# Mutating a minibinder against skate beta-2-microglobulin

The starting design was a 65-residue helical minibinder, modelled against a patch of strand and loop on beta-2-microglobulin from Rostroraja eglanteria. Structures and outcomes alike were computed, not measured, with each effect inferred by comparing predicted interfaces.

Target sequence: SPPQVVVYTYKPVVHGEKNTLLCHAKEFNPPNVELQLFEDGNVFSQANQTDLSFESNWKFKLTKFIELIPREDVEYSCHVMYMGKTSIYKLESF

Starting design: GVEDLSPPAKRVHAGMRARVRAAQARGPLTMNDLQEIIDELRPEIDRLSDADQAILRKFLERAYN

The two are predicted to dock like this:
Amino acid sequence: SPPQVVVYTYKPVVHGEKNTLLCHAKEFNPPNVELQLFEDGNVFSQANQTDLSFESNWKFKLTKFIELIPREDVEYSCHVMYMGKTSIYKLESF
Amino acid sequence: GVEDLSPPAKRVHAGMRARVRAAQARGPLTMNDLQEIIDELRPEIDRLSDADQAILRKFLERAYN
Repeated sequence: SPPQVVVYTYKPVVHGEKNTLLCHAKEFNPPNVELQLFEDGNVFSQANQTDLSFESNWKFKLTKFIELIPREDVEYSCHVMYMGKTSIYKLESF
Repeated sequence: GVEDLSPPAKRVHAGMRARVRAAQARGPLTMNDLQEIIDELRPEIDRLSDADQAILRKFLERAYN
């Protein structure tokens, strides 16, 4: 089963104000997944990742996140590599 | 903690610990190693209480991380 992915910020986006961008992957099996956070086409190489953890049904969950100051006119996304395929999940704008 | 496990859960924990050690002898634990351990012990795991299962999940999380 591929991961269920959500991308969001910790609080509502106010450009110029500090926030946290998060990408959650859950409910996946087999467990091999790679998450990367992007600003347009540029990866956040210093993004943090939670320790691996299990859901109560023993499926895996994993979160990638970074503190940032959101910029205008750029697109934030999470690129999810799973089973040789890359899926791109965009942070929804207003 | 593992001290709070029921007797059948302590047996599953011992099986997990042995399998973790065997996998670590081959290199750092991988997520596939964890899945294989869970699959091998799944029938015994499924018979345990929710509380015992939560303790065992934490054991494997700590072993991996």

The binder sat on the target mainly through helices 2 and 3. Its Met16, Ile38, Arg42, Ile45, Gln53, Leu56 and Arg57 gathered around target Trp58, while its Ile38, Arg57, Leu60 and Glu61 covered target Phe54. Binder Arg57, Glu61 and Asn65 hydrogen-bonded to the target backbone, and binder Met31 reached the loop carrying target Pro31. Each step was made from, and compared with, the best design up to that point, called the parent sequence.

## Step 1: L34M

Binder Leu34, on helix 2, rested against target Phe60 and was changed to methionine. The L34M variant showed essentially unchanged predicted binding and was not kept.

Met34 reached target Leu52 and Phe54 as well as Phe60. However, binder Met16 lost target Trp58, and binder Met31 traded target Leu52 for Leu62. The longer side chain may have redistributed the packing without improving it.

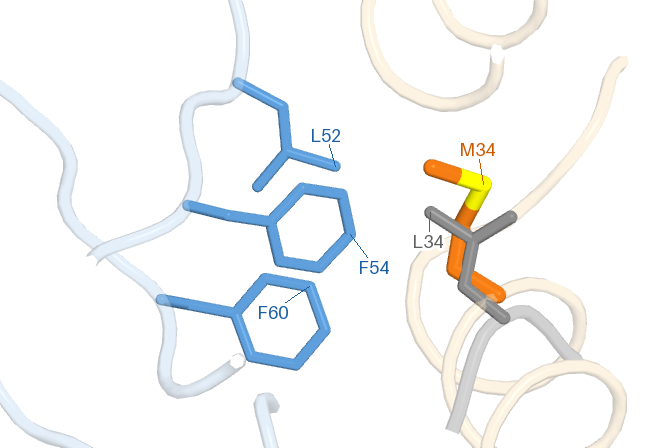
L34M beside target Leu52, Phe54 and Phe60, with the old side chain in gray, the new one in orange and target residues in blue. These views use one predicted model apiece and draw its polar contacts as dashes; the text goes by what most predictions agree on, which may be fewer bonds.

## Step 2: L60M

Methionine replaced binder Leu60, a helix 3 residue lying against target Phe54. Predicted affinity stayed flat, and the parent sequence was retained.

Met60 still touched target Phe54. Binder Met31 picked up target Asn32 and binder Gln35 picked up target Pro30, while binder Leu34 lost target Phe60. Either hydrophobic side chain seemed adequate to cover the aromatic ring.

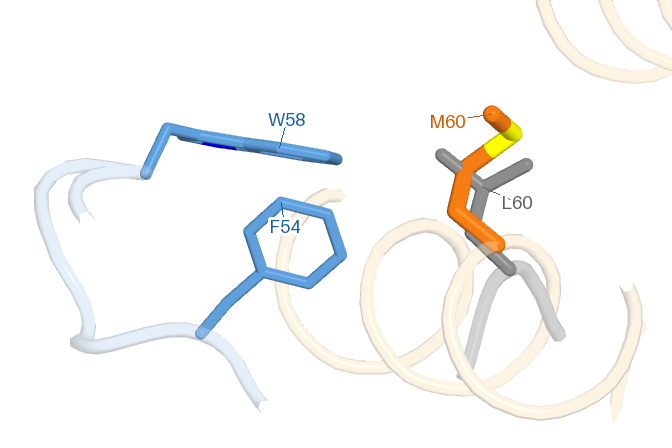
L60M with target Phe54 and Trp58.

## Step 3: Q24R, P28K and Q53N

This step combined Q24R on helix 1, P28K in the following loop and Q53N on helix 3. Binder Gln24 and Pro28 had no consistent target contact, whereas Gln53 hydrogen-bonded to target Trp58. With these mutations, the binder ended up binding better in the prediction, and the variant became the parent sequence.

The shorter Asn53 packed against target Trp58 in place of the hydrogen bond. Binder Leu60 also gained that tryptophan, and binder Met31 gained target Asn32. Arg24 and Lys28 stayed off the interface but added positive charge. A closer fit around the indole was one plausible reason, although no mutation could be credited alone.

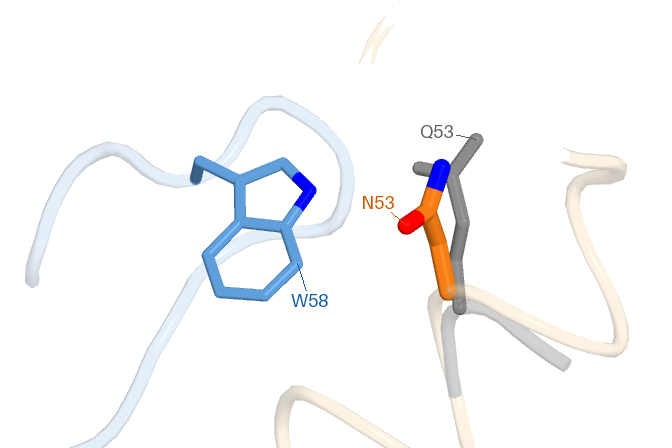
Q53N with target Trp58.

## Step 4: R57H

Binder Arg57, changed here to histidine, lay along target Phe54, Ser56 and Trp58 and hydrogen-bonded to the Ser56 backbone. In the R57H variant, modelled recognition of the target was poorer, so arginine stayed.

His57 kept both aromatic neighbours and formed a hydrogen bond to target Trp58, but no longer touched Ser56. Histidine probably lacked the reach that let arginine pack against the rings while also bonding to the loop backbone.

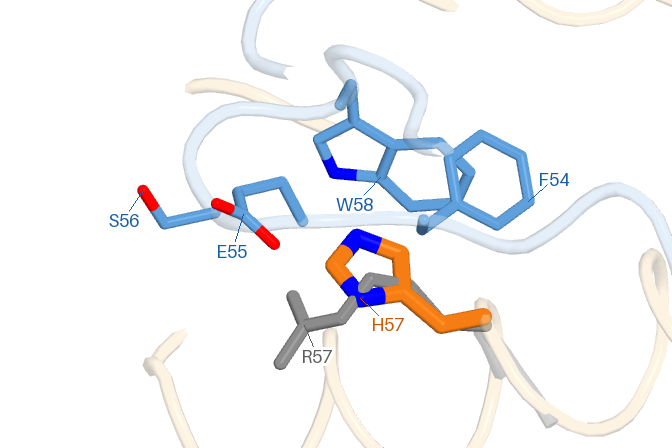
R57H with target Phe54, Glu55, Ser56 and Trp58.

## Step 5: M31Q, L56M and E61I

Before M31Q, L56M and E61I were made together, binder Met31 touched target Pro31 and Asn32, and binder Leu56 touched target Trp58. Binder Glu61 lay against target Ser53 and Phe54, bonding to the latter's backbone. The combined change decreased the binder's predicted affinity and was dropped.

Gln31 hydrogen-bonded to target Asn32 but left Pro31, Met56 stayed on target Trp58, and Ile61 added target Leu52 while giving up the backbone bond. Binder Arg57 shifted its backbone bond from target Ser56 to Glu55. Binder Ile38 gained target Phe60, binder Asn53 bonded to target Trp58, and binder Leu60 lost that ring. Losing the proline packing or the bond from position 61 may have mattered, but the mutations were not separated.

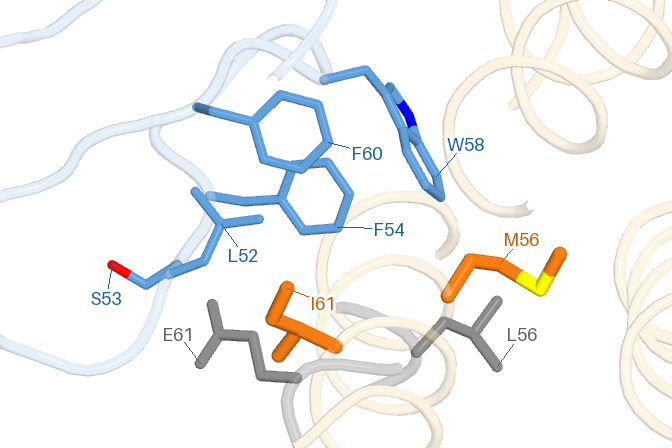
E61I and L56M with target Leu52, Ser53, Phe54, Trp58 and Phe60.

## Step 6: L34Y, Y64I and N65Y

L34Y on helix 2 was paired with Y64I and N65Y at the C terminus. In the parent sequence, Leu34 touched target Phe54 and Phe60, Tyr64 touched target Leu52, and Asn65 met target Asp51 and bonded to the Leu52 backbone. The variant showed far poorer predicted binding and was discarded.

The binder could no longer be placed reliably on the target, so no new contacts could be read. A bulky tyrosine might have crowded position 34, or the terminal mutations might have disrupted the hold on target Leu52.

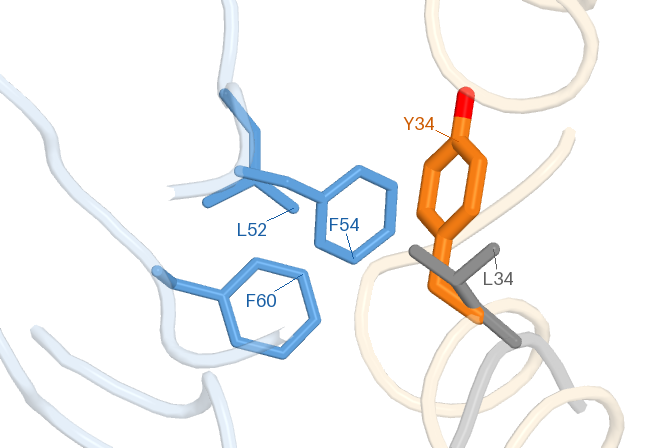
L34Y with target Leu52, Phe54 and Phe60.

## Step 7: E40Y

Tyrosine replaced binder Glu40, a helix 2 residue with no lasting target contact. Predicted affinity went down, and glutamate was retained.

Tyr40 did not engage the target either. Binder Ile38 gained target Phe60, and at target Trp58 binder Asn53 gained a hydrogen bond while binder Leu60 lost its packing. These indirect shifts did not clearly explain the result.

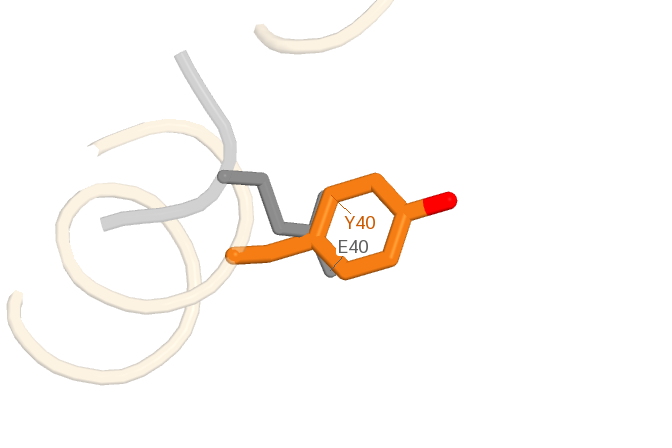
E40Y, with no target residue near enough to be drawn.

## Step 8: L60M

L60M was tried again, now in a parent sequence where binder Leu60 touched both target Phe54 and Trp58. The binder ended up with about the same predicted binding as before, and leucine stayed.

Met60 kept both rings, and binder Asn53 gained a hydrogen bond to target Trp58. As in step 2, the position appeared to accept either nonpolar side chain of similar size.

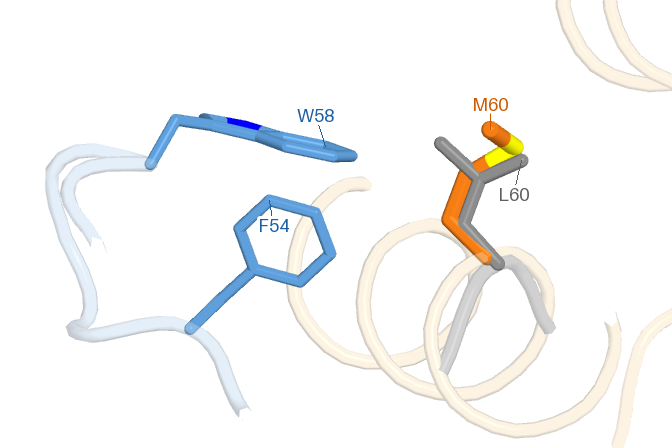
L60M beside target Phe54 and Trp58.

## Step 9: K28P, R42Q and N53Q

K28P and N53Q restored starting residues, and R42Q was added on helix 2. Binder Lys28 was off the interface, Arg42 only grazed target Asn57 and Trp58, and binder Asn53 rested on that tryptophan. Modelled recognition of the target was about the same, and the parent sequence stood.

Pro28 made no regular contact, Gln42 brushed target Trp58, and Gln53 hydrogen-bonded to it again. Binder Met16, Leu56 and Leu60 all lost their packing on that ring. The bond may have offset those losses, and the result cautioned against attributing step 3 to Q53N alone.

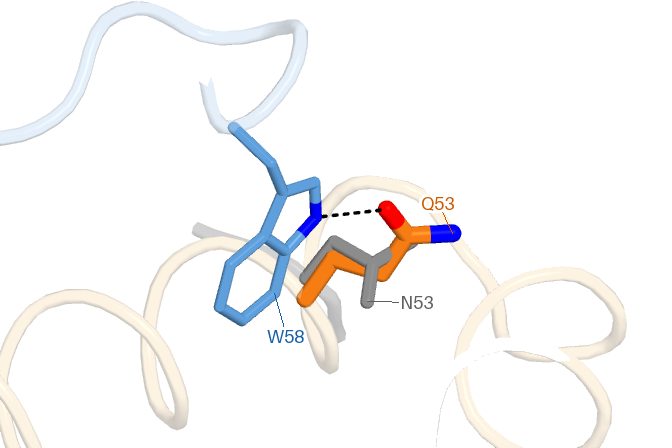
N53Q with target Trp58.

## Step 10: M31L

Binder Met31, on helix 2, lay against target Pro31 and Asn32 and was changed to leucine. The M31L change increased the binder's predicted affinity and was carried forward.

Leu31 touched the same residues, so the contacts alone did not explain the gain. A branched, less flexible side chain may have fitted the proline ring more closely or given up less freedom on binding.

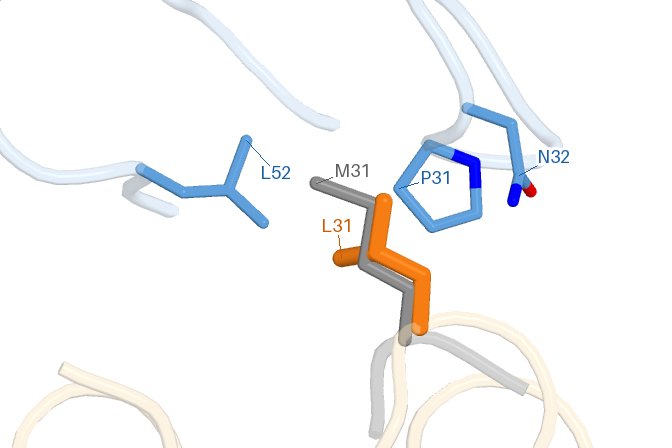
M31L with target Pro31, Asn32 and Leu52.

## Step 11: L41F

Phenylalanine replaced binder Leu41, which sat on helix 2 without a regular target partner. The L41F variant showed little change in computed binding and was not adopted.

Phe41 also stayed off the target, and binder Met16 lost its contact with target Trp58. The larger ring seemed to be tolerated without adding to the interface.

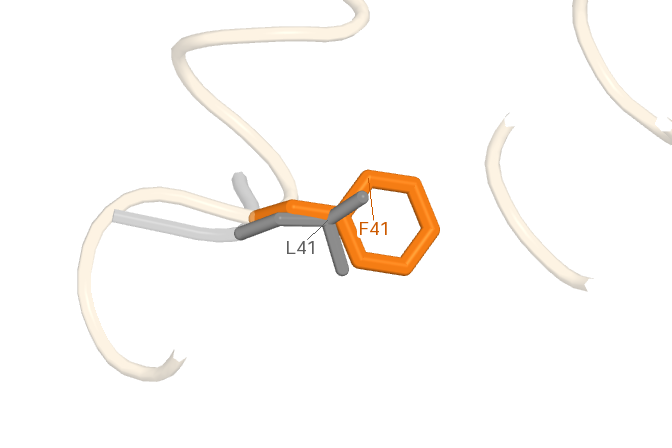
L41F, with no target residue close enough to be shown.

## Step 12: Q35H

Binder Gln35, a helical turn from Leu31, touched target Pro31 and was changed to histidine. Predicted affinity went up, and this variant became the parent sequence.

His35 packed against both target Pro30 and Pro31. Flat aromatic rings often sit well against proline, so the imidazole probably covered this loop better than the flexible glutamine had.

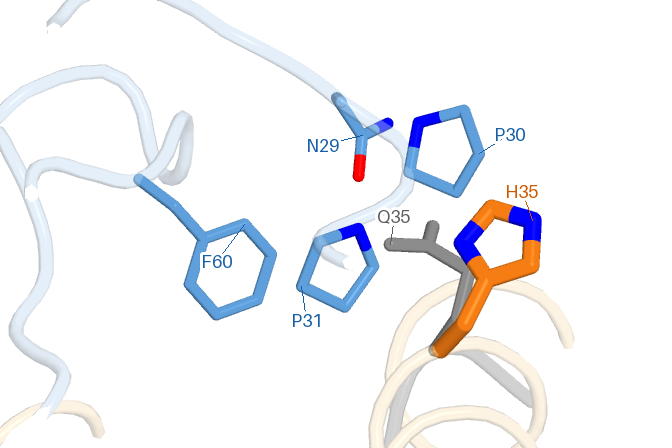
Q35H with target Asn29, Pro30, Pro31 and Phe60.

## Step 13: I45M

Methionine replaced binder Ile45, which leaned on target Trp58 from helix 2. With I45M, the binder ended up binding worse in the prediction, so isoleucine stayed.

Met45 still touched target Trp58. Binder Leu34 gained target Phe54, binder Ile38 gained target Phe60, and binder Arg42 bonded to the backbone of target Asn57. These additions did not account for the decline; the compact isoleucine may simply have matched the indole better.

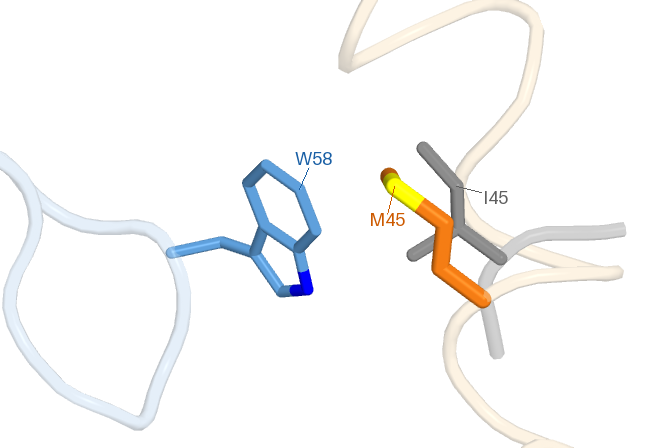
I45M with target Trp58.

## Step 14: R42S

Binder Arg42, which only skimmed target Asn29, Asn57 and Trp58, was shortened to serine. In the R42S variant, predicted recognition of the target was intact but no better, and the parent sequence was retained.

Ser42 had no persistent target contact, suggesting that the arginine's glancing contacts had contributed little.

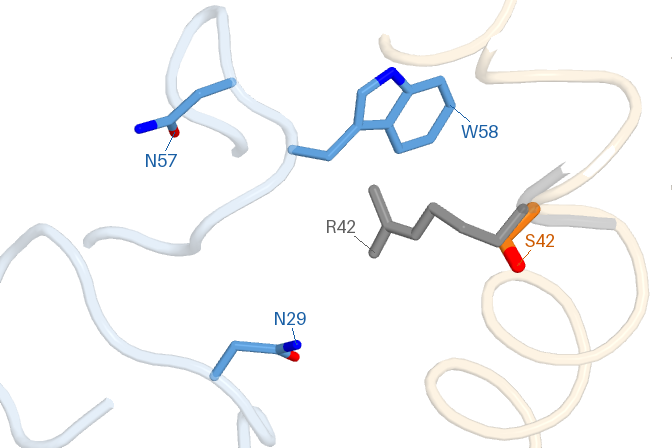
R42S with target Asn29, Asn57 and Trp58.

## The resulting design: Q24R, P28K, M31L, Q35H and Q53N

The best design overall came from step 12: GVEDLSPPAKRVHAGMRARVRAARARGKLTLNDLHEIIDELRPEIDRLSDADNAILRKFLERAYN

It was predicted to bind far better than the starting design, and its interface was modelled with confidence. It kept the aromatic packing and backbone bonds, while binder Leu31 and His35 covered the target's proline loop and binder Asn32 hydrogen-bonded to target Asn32.

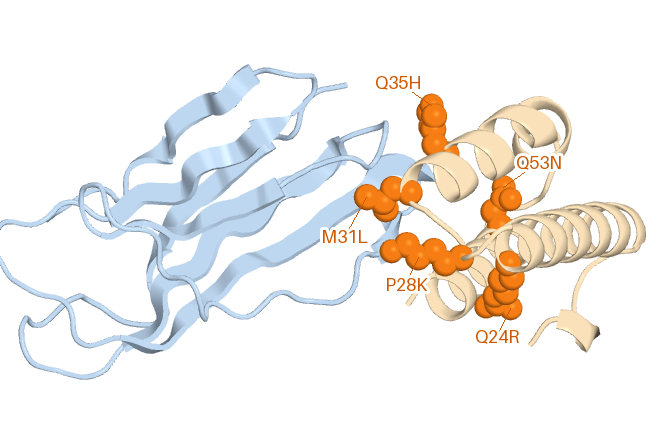
The whole final complex, with the target in pale blue, the binder in pale orange and the side chains that differ from the start as orange spheres.

## What this target wanted from a binder

The predictions favored a largely aliphatic surface around target Phe54, Trp58 and Phe60, supplied by binder Met16, Leu34, Ile38, Ile45, Leu56 and Leu60. Methionine was tolerated at binder positions 34 and 60, but isoleucine was preferred at 45. Asparagine at binder position 53 packed on the tryptophan, though its advantage over glutamine remained unresolved. Against target Pro30, Pro31 and Asn32, the predictions favored leucine at binder position 31 and histidine at 35, the only gains traced to single mutations.

The favored designs also kept polar side chains able to reach the target backbone: binder Arg57 to target Ser56, Glu61 to target Phe54 and Asn65 to target Leu52, with binder Tyr64 packed alongside. Of these, only Arg57 was tested alone. Binder positions 41 and 42 tolerated the substitutions tried. The predictions argued against R57H, I45M and E40Y, against M31Q, L56M and E61I together, and most strongly against the combination of L34Y, Y64I and N65Y.